Mutations in a minibinder designed against pseudoazurin

The target was pseudoazurin, a copper-containing electron carrier, from Hyphomicrobiales. Its site was formed mostly by loops and helices.

Target sequence: MLCLAAAHLVTNTGQAEAAEHVIKMLNKGSDGRLMVFAPEFVVAQPGDTVRVVPTDQGHSVETMLGVWPESASPIKGKIGQEMVIALDQEGLYGLRCQPHYFMGMVAVVVVGKPQNLEQAKSVKLTGKPKAAFQKLFAQAAQP

Starting binder, 85 residues: DYYDEMGDELEEIYEILLEGNHSKEVKILFEAMIANMVAYQKVEEKMLMKEEKSEEEEEELEKILKKFRKKQRKLLKKVKKKLKQ

Structure prediction before any mutation:
């Protein structure tokens, strides 16, 4: 009966501070690529947030259709809008910049286990977005 | 494919426009190109989400996509011409 008497410390900030990840929306990345999220690949834990910052003008961030955990609410930011995304649900989150999608302006955030990775890979993609997501999905598949 | 073609074309134009010297006319035409690609994306995504489409529905959607592609090519020609002047 007393084996559960383990001391549970209640700290003055007992909630672990959620890590905030920052993704910048840029006209040109450090590698010379145009119209990019930087970084384009983020590993996070449930409870974290990601803040997508309009460092350069003319960009937005929104949910990539079919590349999002089913249990997570989608997002759709306006051009120039800073967005804060709650990463409460495990899975693979695909982000895109709507005006620059055809140039491959996408990102992936992996929260815990990317259980929807195979479903995400099944989304029909073409062009530069296809190449960009294929690279990011391969990265998400690595241990 | 159309996304690869337009991605390359718009990337080339963006590189020019980021160097800073461009007319209001070029900016307006380029914004119209972006809006046209966004509209194209929305139509295409609605097609892909529909589980069942009749032959008539598929024909109508393809006609709509063709109109967007034709408009885009006209806009692209205008922008390229203005950038060379």
């Amino acid at each position: 009966m007393l084996c559960l008497a383990a001391a549970h410390l209640v700290t003055n900030t007992g909630q672990a501070e959620a890590a905030e990840h920052v993704i910048k929306m840029l006209n040109k990345g450090s590698d010379g690529r145009l119209m990019v999220f930087a970084p384009e690949f983020v590993v996070a834990q449930p409870g974290d947030t990601v803040r997508v910052v309009p460092t350069d003008q003319g960009h937005s961030v929104e949910t990539m259709l079919g590349v999002w955990p089913e249990s997570a609410s989608p997002i759709k930011g306006k051009i120039g809008q800073e967005m804060v995304i709650a990463l409460d649900q495990e899975g693979l989150y695909g982000l895109r910049c709507q005006p620059h999608y055809f140039m491959g302006m996408v990102a992936v955030v992996v929260v815990g286990k990317p259980q929807n990775l195979e479903q995400a890979k099944s989304v029909k993609l073409t062009g530069k977005p296809k190449a960009a997501f294929q690279k990011l999905f391969a990265q998400a598949a690595q241990p | 494919d159309y996304y690869d073609e337009m991605g390359d074309e718009l990337e080339e134009i963006y590189e020019i426009l980021l160097e800073g010297n461009h007319s209001k006319e070029v900016k307006i035409l380029f914004e119209a190109m972006i809006a046209n690609m966004v509209a194209y994306q929305k139509v295409e995504e609605k097609m892909l989400m529909k589980e069942e489409k009749s032959e008539e529905e598929e024909e109508e959607l393809e006609k709509i996509l063709k109109k967007f592609r034709k408009k885009q090519r006209k806009l692209l020609k205008k922008v390229k011409k203005k950038l060379k002047q």

The site included nonpolar and aromatic target residues (Leu34, Met35, Pro99, Tyr101, Phe102, Met103) and basic ones (Lys28, Arg96, Lys128), which the binder faced with two helices. All structures and outcomes below were predicted computationally, and none was tested by experiment. Each variant was made from, and compared with, the best design up to that point, called the working design.

1. D4N with V38S was expected to reduce affinity. Binder Asn4 kept the aspartate's hydrogen bond to the backbone of target Lys128. In the second helix, Ser38 replaced packing against target Gln98 with a hydrogen bond, and binder Ile34 shifted from target Pro99 to His100. Poorer nonpolar packing may have been the cost.

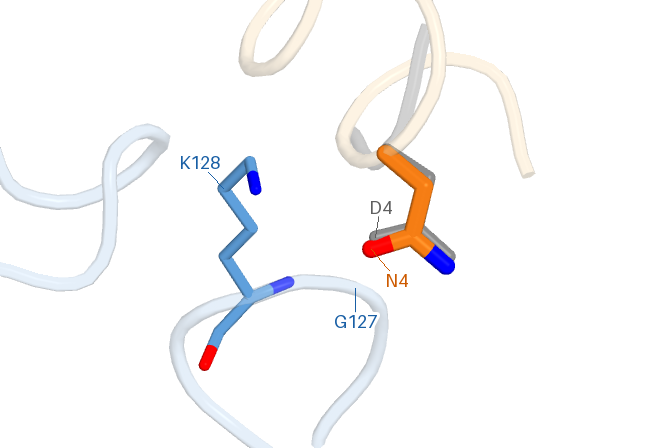
D4N beside target Gly127 and Lys128, with the old side chain gray, the new one orange and target residues blue. These views use one predicted model apiece and draw its polar contacts as dashes; the discussion ignores those that don't recur across predictions.

2. G7A with E11L was expected to enhance affinity, and became the working design. In the first helix, Ala7 rested against target Phe102 and Lys128, which glycine had only grazed. Leu11 stayed on target Leu34 and Met103 and exchanged the glutamate's salt bridge to Lys128 for packing. Either the added methyl group or the removal of charge from a nonpolar patch could have helped.

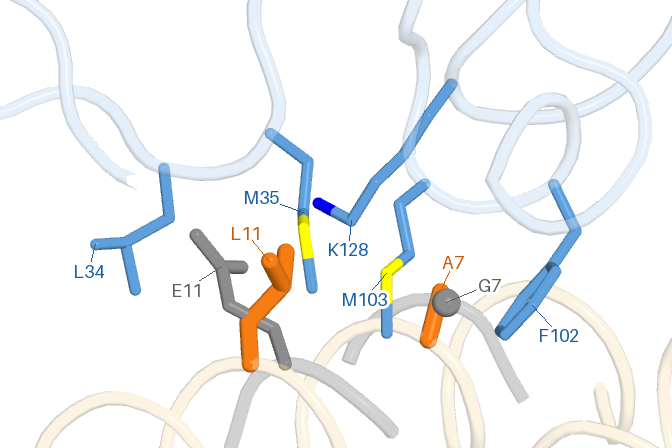
E11L and G7A with target Leu34, Met35, Phe102, Met103 and Lys128.

3. The predicted effect of D8Y with Y14L was negative. Binder Tyr8 made no lasting contact in place of the salt bridge to target Lys128. Leu14 still lay against target Leu34 and Met35 but could not hydrogen-bond to Asn27. Either polar loss might have mattered.

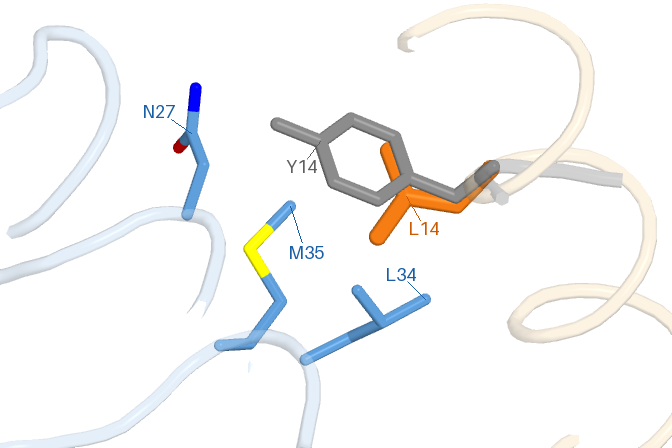
Y14L with target Asn27, Leu34 and Met35.

4. The variant carrying D8P and M49D was expected to be a much weaker binder. The salt bridge to target Lys128 disappeared, as did a faint contact between the binder's loop residue 49 and target Leu65. Proline, lacking a backbone amide hydrogen, may also have disturbed the first helix.

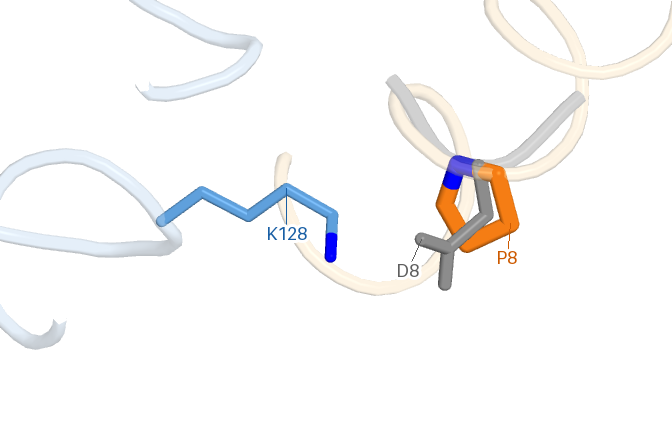
D8P with target Lys128.

5. Y3E with L10M had a positive predicted effect, and both mutations were carried forward. Binder Tyr3 had leaned on target Phe102, whereas Glu3 hydrogen-bonded to target Thr126. Met10 covered target Phe102 and Met103 as leucine had. The gain could have come from the new bond or from methionine's more flexible fit.

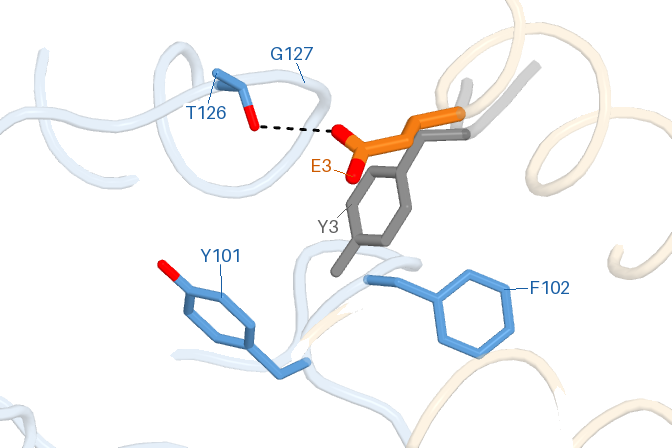
Y3E with target Tyr101, Phe102, Thr126 and Gly127.

6. D4N with L11I was expected to leave affinity about the same, and was not adopted. Asn4 preserved the contacts with target Gly127 and Lys128, and Ile11 those with target Leu34 and Met103. This made V38S the likelier cause of the first variant's decline.

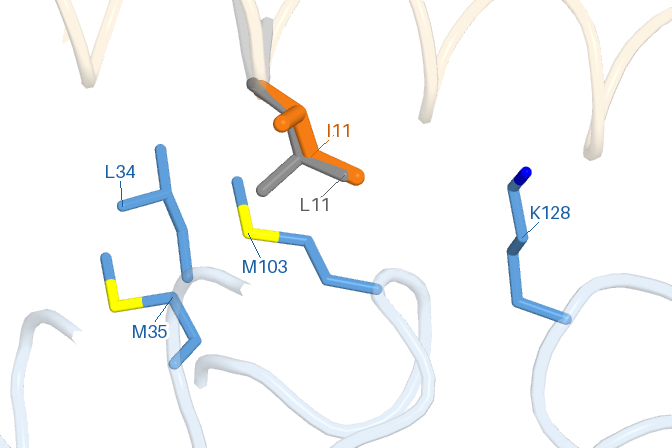
L11I with target Leu34, Met35, Met103 and Lys128.

7. The predicted effect of Q41F with E45H was neutral, so the working design stood. In the second helix, Phe41 kept the glutamine's contact with target Tyr101 and also reached Phe102 and Pro129, while His45 gave up the salt bridge to target Arg96. Gain and loss may have cancelled.

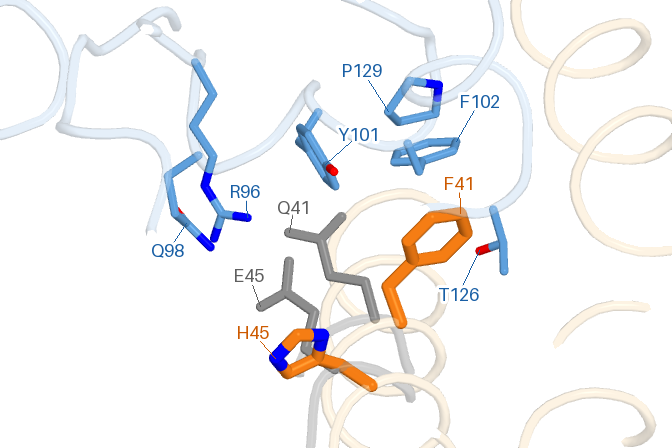
Q41F and E45H with target Arg96, Tyr101, Phe102 and Pro129.

8. L11N with M37A was expected to give a comparable binder, and the pair was set aside. Although polar, Asn11 still lay against target Leu34 and Met103, and the short Ala37 still reached target Phe102. Neither binder position appeared to need a large nonpolar side chain.

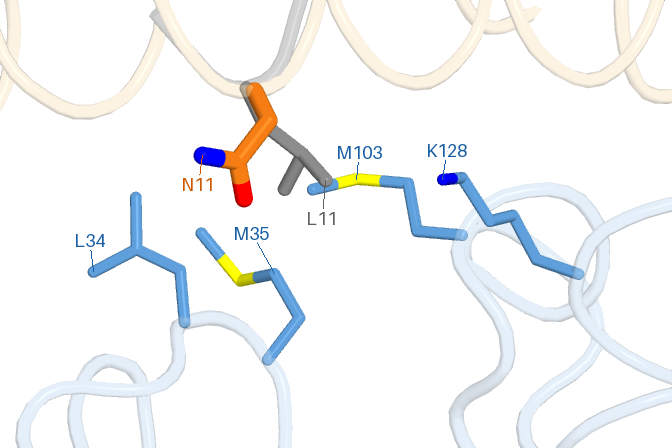
L11N with target Leu34, Met35, Met103 and Lys128.

9. A7F with Q41M was expected to reduce affinity sharply. Phe7 touched target Lys128 but lost the alanine's contact with Phe102, whereas Met41 met both target Tyr101 and Phe102. Binder Asp4 separated from target Gly127 and Lys128, and binder Glu15 lost its salt bridge to target Lys28. A ring at position 7 was probably too bulky for the first helix to sit closely.

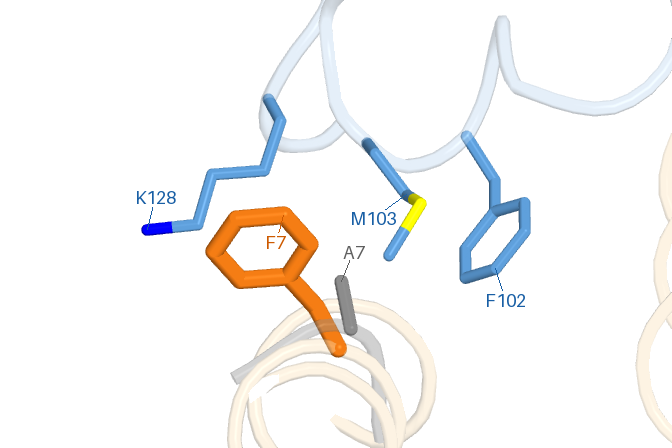
A7F with target Phe102, Met103 and Lys128.

10. A weaker binder was expected from D8E with L18Q. Despite keeping its charge, Glu8 only brushed target Lys128, suggesting that the salt bridge depended on side-chain length. Gln18 also lost most of the leucine's contact with target Asn27, and binder Gln41 left target Tyr101, so the cause was not isolated.

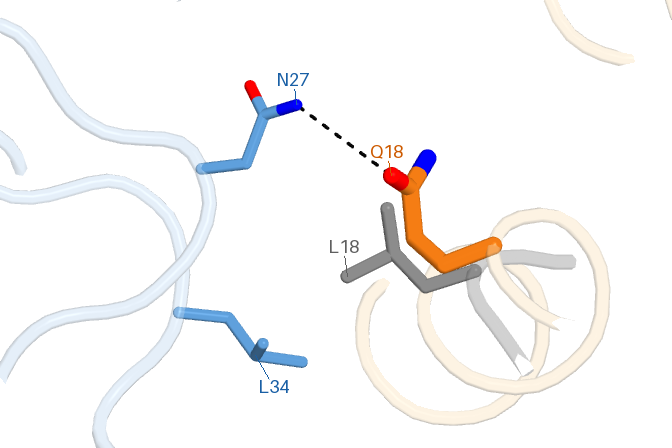
L18Q with target Asn27 and Leu34.

11. For E3D with I34F, the predicted effect was negative. Asp3 retained the hydrogen bond to target Thr126, and binder Phe34 added target His100 to the isoleucine's contacts with Pro99 and Phe102. However, binder Met10, Leu18 and Met49 lost target Met103, Asn27 and Leu65, respectively, perhaps because the larger ring shifted the binder.

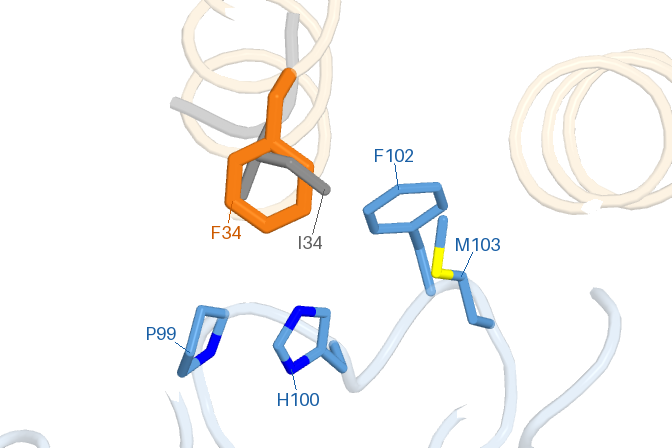
I34F with target Pro99, His100, Phe102 and Met103.

12. Y14W with L18F made little difference to predicted affinity and was not kept. Trp14 covered target Asn27, Leu34 and Met35 without the tyrosine's hydrogen bond, and Phe18 lost contact with target Asn27. Neither lost interaction seemed essential.

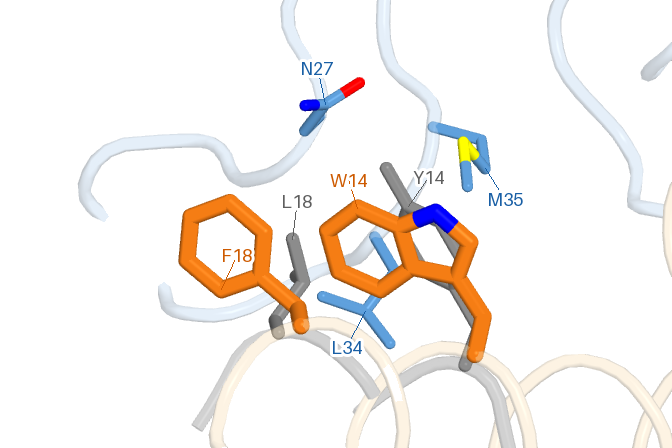
Y14W and L18F with target Asn27, Leu34 and Met35.

13. L11Y with A35D had a neutral predicted effect, leaving the working design in place. Tyr11 kept the leucine's packing and added a hydrogen bond to the backbone of target Leu34, while binder position 35 stayed out of steady contact. Binder Asp4 and Met10 lost target Gly127 and Met103, respectively, possibly offsetting the new bond.

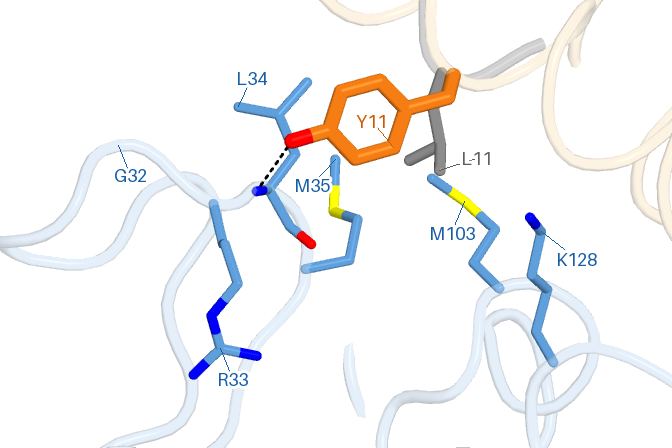
L11Y with target Gly32, Arg33, Leu34, Met35 and Met103.

14. L11Y with Y14S was expected to bind about as well as the working design, which was retained. Tyr11 again bonded to the backbone of target Leu34, but Ser14 lost target Asn27 and only skimmed Leu34 and Met35. The ring at binder position 14 appeared dispensable, at least with tyrosine at position 11.

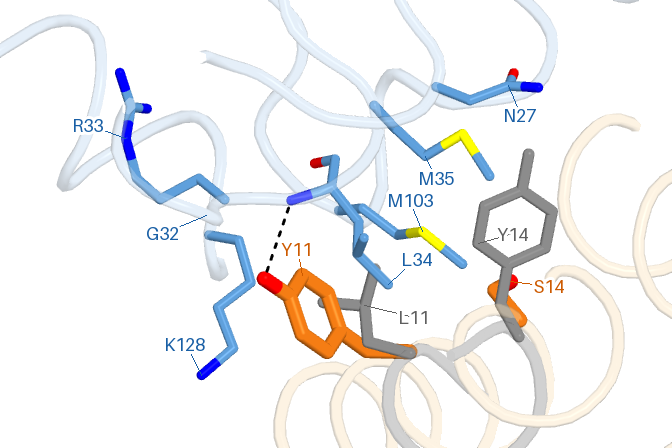
L11Y and Y14S with target Asn27, Leu34, Met35 and Met103.

15. D8K with Y14D was expected to reduce affinity. Lys8 removed the salt bridge to target Lys128 and could have been repelled by it. Asp14 kept only target Met35, placing a charge against a nonpolar side chain. Binder Asp4 also lost its hold on target Gly127 and Lys128.

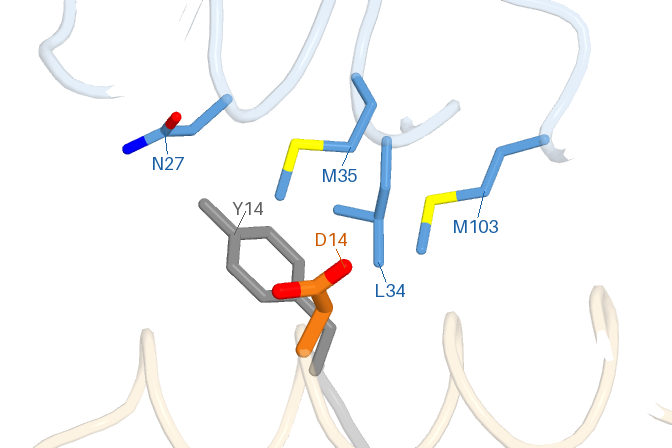
Y14D with target Asn27, Leu34, Met35 and Met103.

16. No appreciable change in affinity was expected from L11N with M49Q, and neither was kept. Asn11 maintained contact with target Leu34 and Met103, while Gln49 lost the methionine's packing against target Leu65. That contact from the binder's loop probably contributed little.

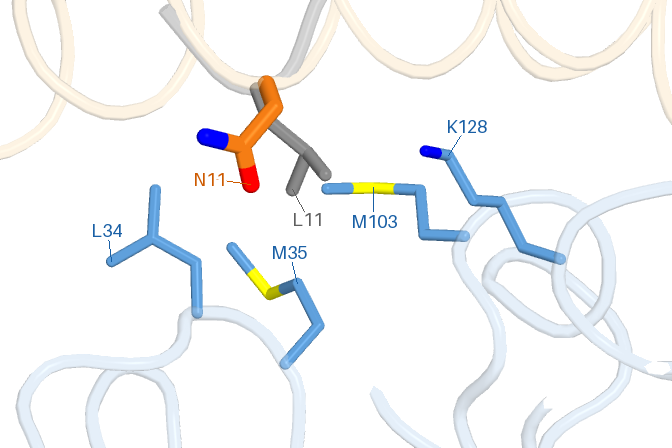
L11N beside target Leu34, Met35, Met103 and Lys128.

17. The variant with Q41S and L48Y was expected to be a weaker binder. Ser41 no longer reached target Tyr101 and scarcely met Phe102. Tyr48 made fuller contact with target Lys124 than leucine had, but binder Met49 left target Leu65. Serine may have been too short for position 41.

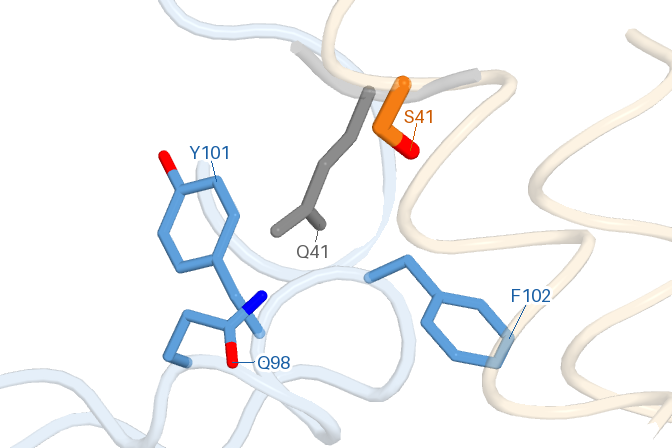
Q41S with target Gln98, Tyr101 and Phe102.

18. M37A with E44L was expected to enhance affinity, and became the working design. Ala37 stayed on target Phe102, and Leu44, like the glutamate, only grazed target Thr126. Binder Glu3 and Met6 gained contact with target Phe102, and binder Ala7 with target Met103, although Glu3 lost its hydrogen bond and binder Ile34 left Phe102. A smaller residue 37 may have let the first helix settle, but M37A had been neutral alongside L11N, and the contacts did not show which mutation was responsible.

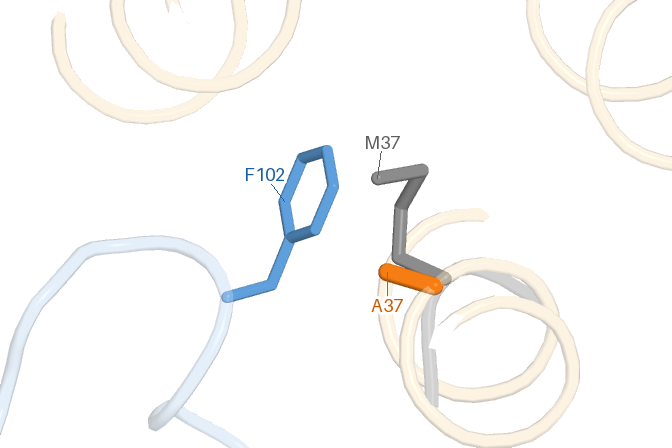
M37A with target Phe102.

Variant 18 was the best design overall, carrying Y3E, G7A, L10M, E11L, M37A and E44L. It was expected to be a much stronger binder than the starting design, and its interface was predicted with confidence.

Final sequence: DYEDEMADEMLEIYEILLEGNHSKEVKILFEAMIANAVAYQKVLEKMLMKEEKSEEEEEELEKILKKFRKKQRKLLKKVKKKLKQ

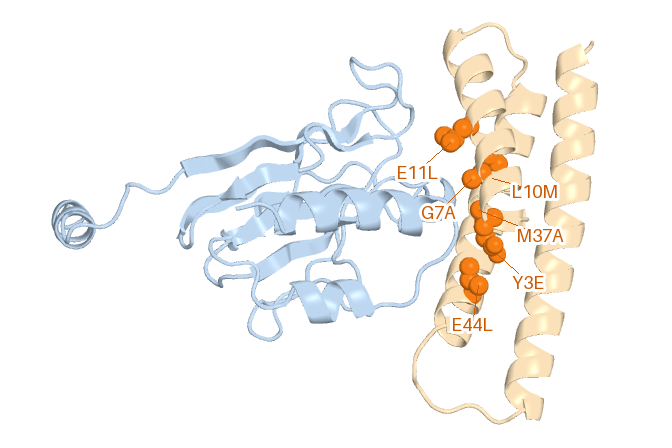
The final complex, with the target pale blue, the binder pale orange and side chains that differ from the start as orange spheres.

Overall, the predictions favored a binder that surrounded target Phe102 and Met103 with small or medium nonpolar side chains: alanine at positions 7 and 37 and methionine at 10. They also favored holding target Lys128 through a salt bridge from binder Asp8 and a hydrogen bond to its backbone from aspartate or asparagine at position 4. Every variant that replaced Asp8 fared worse, although each carried a second mutation. In the binder's second helix, the preferred residues were Ile34 and Val38 against target Pro99, and a side chain at 41 long enough to reach target Tyr101. Binder position 11 accepted varied uncharged residues over target Leu34, and position 14 accepted tyrosine, tryptophan or, beside Tyr11, serine. Judging from paired mutations, the predictions argued against bulky rings at binder positions 7 and 34, serine at 38 or 41, and any substitute for Asp8, especially proline.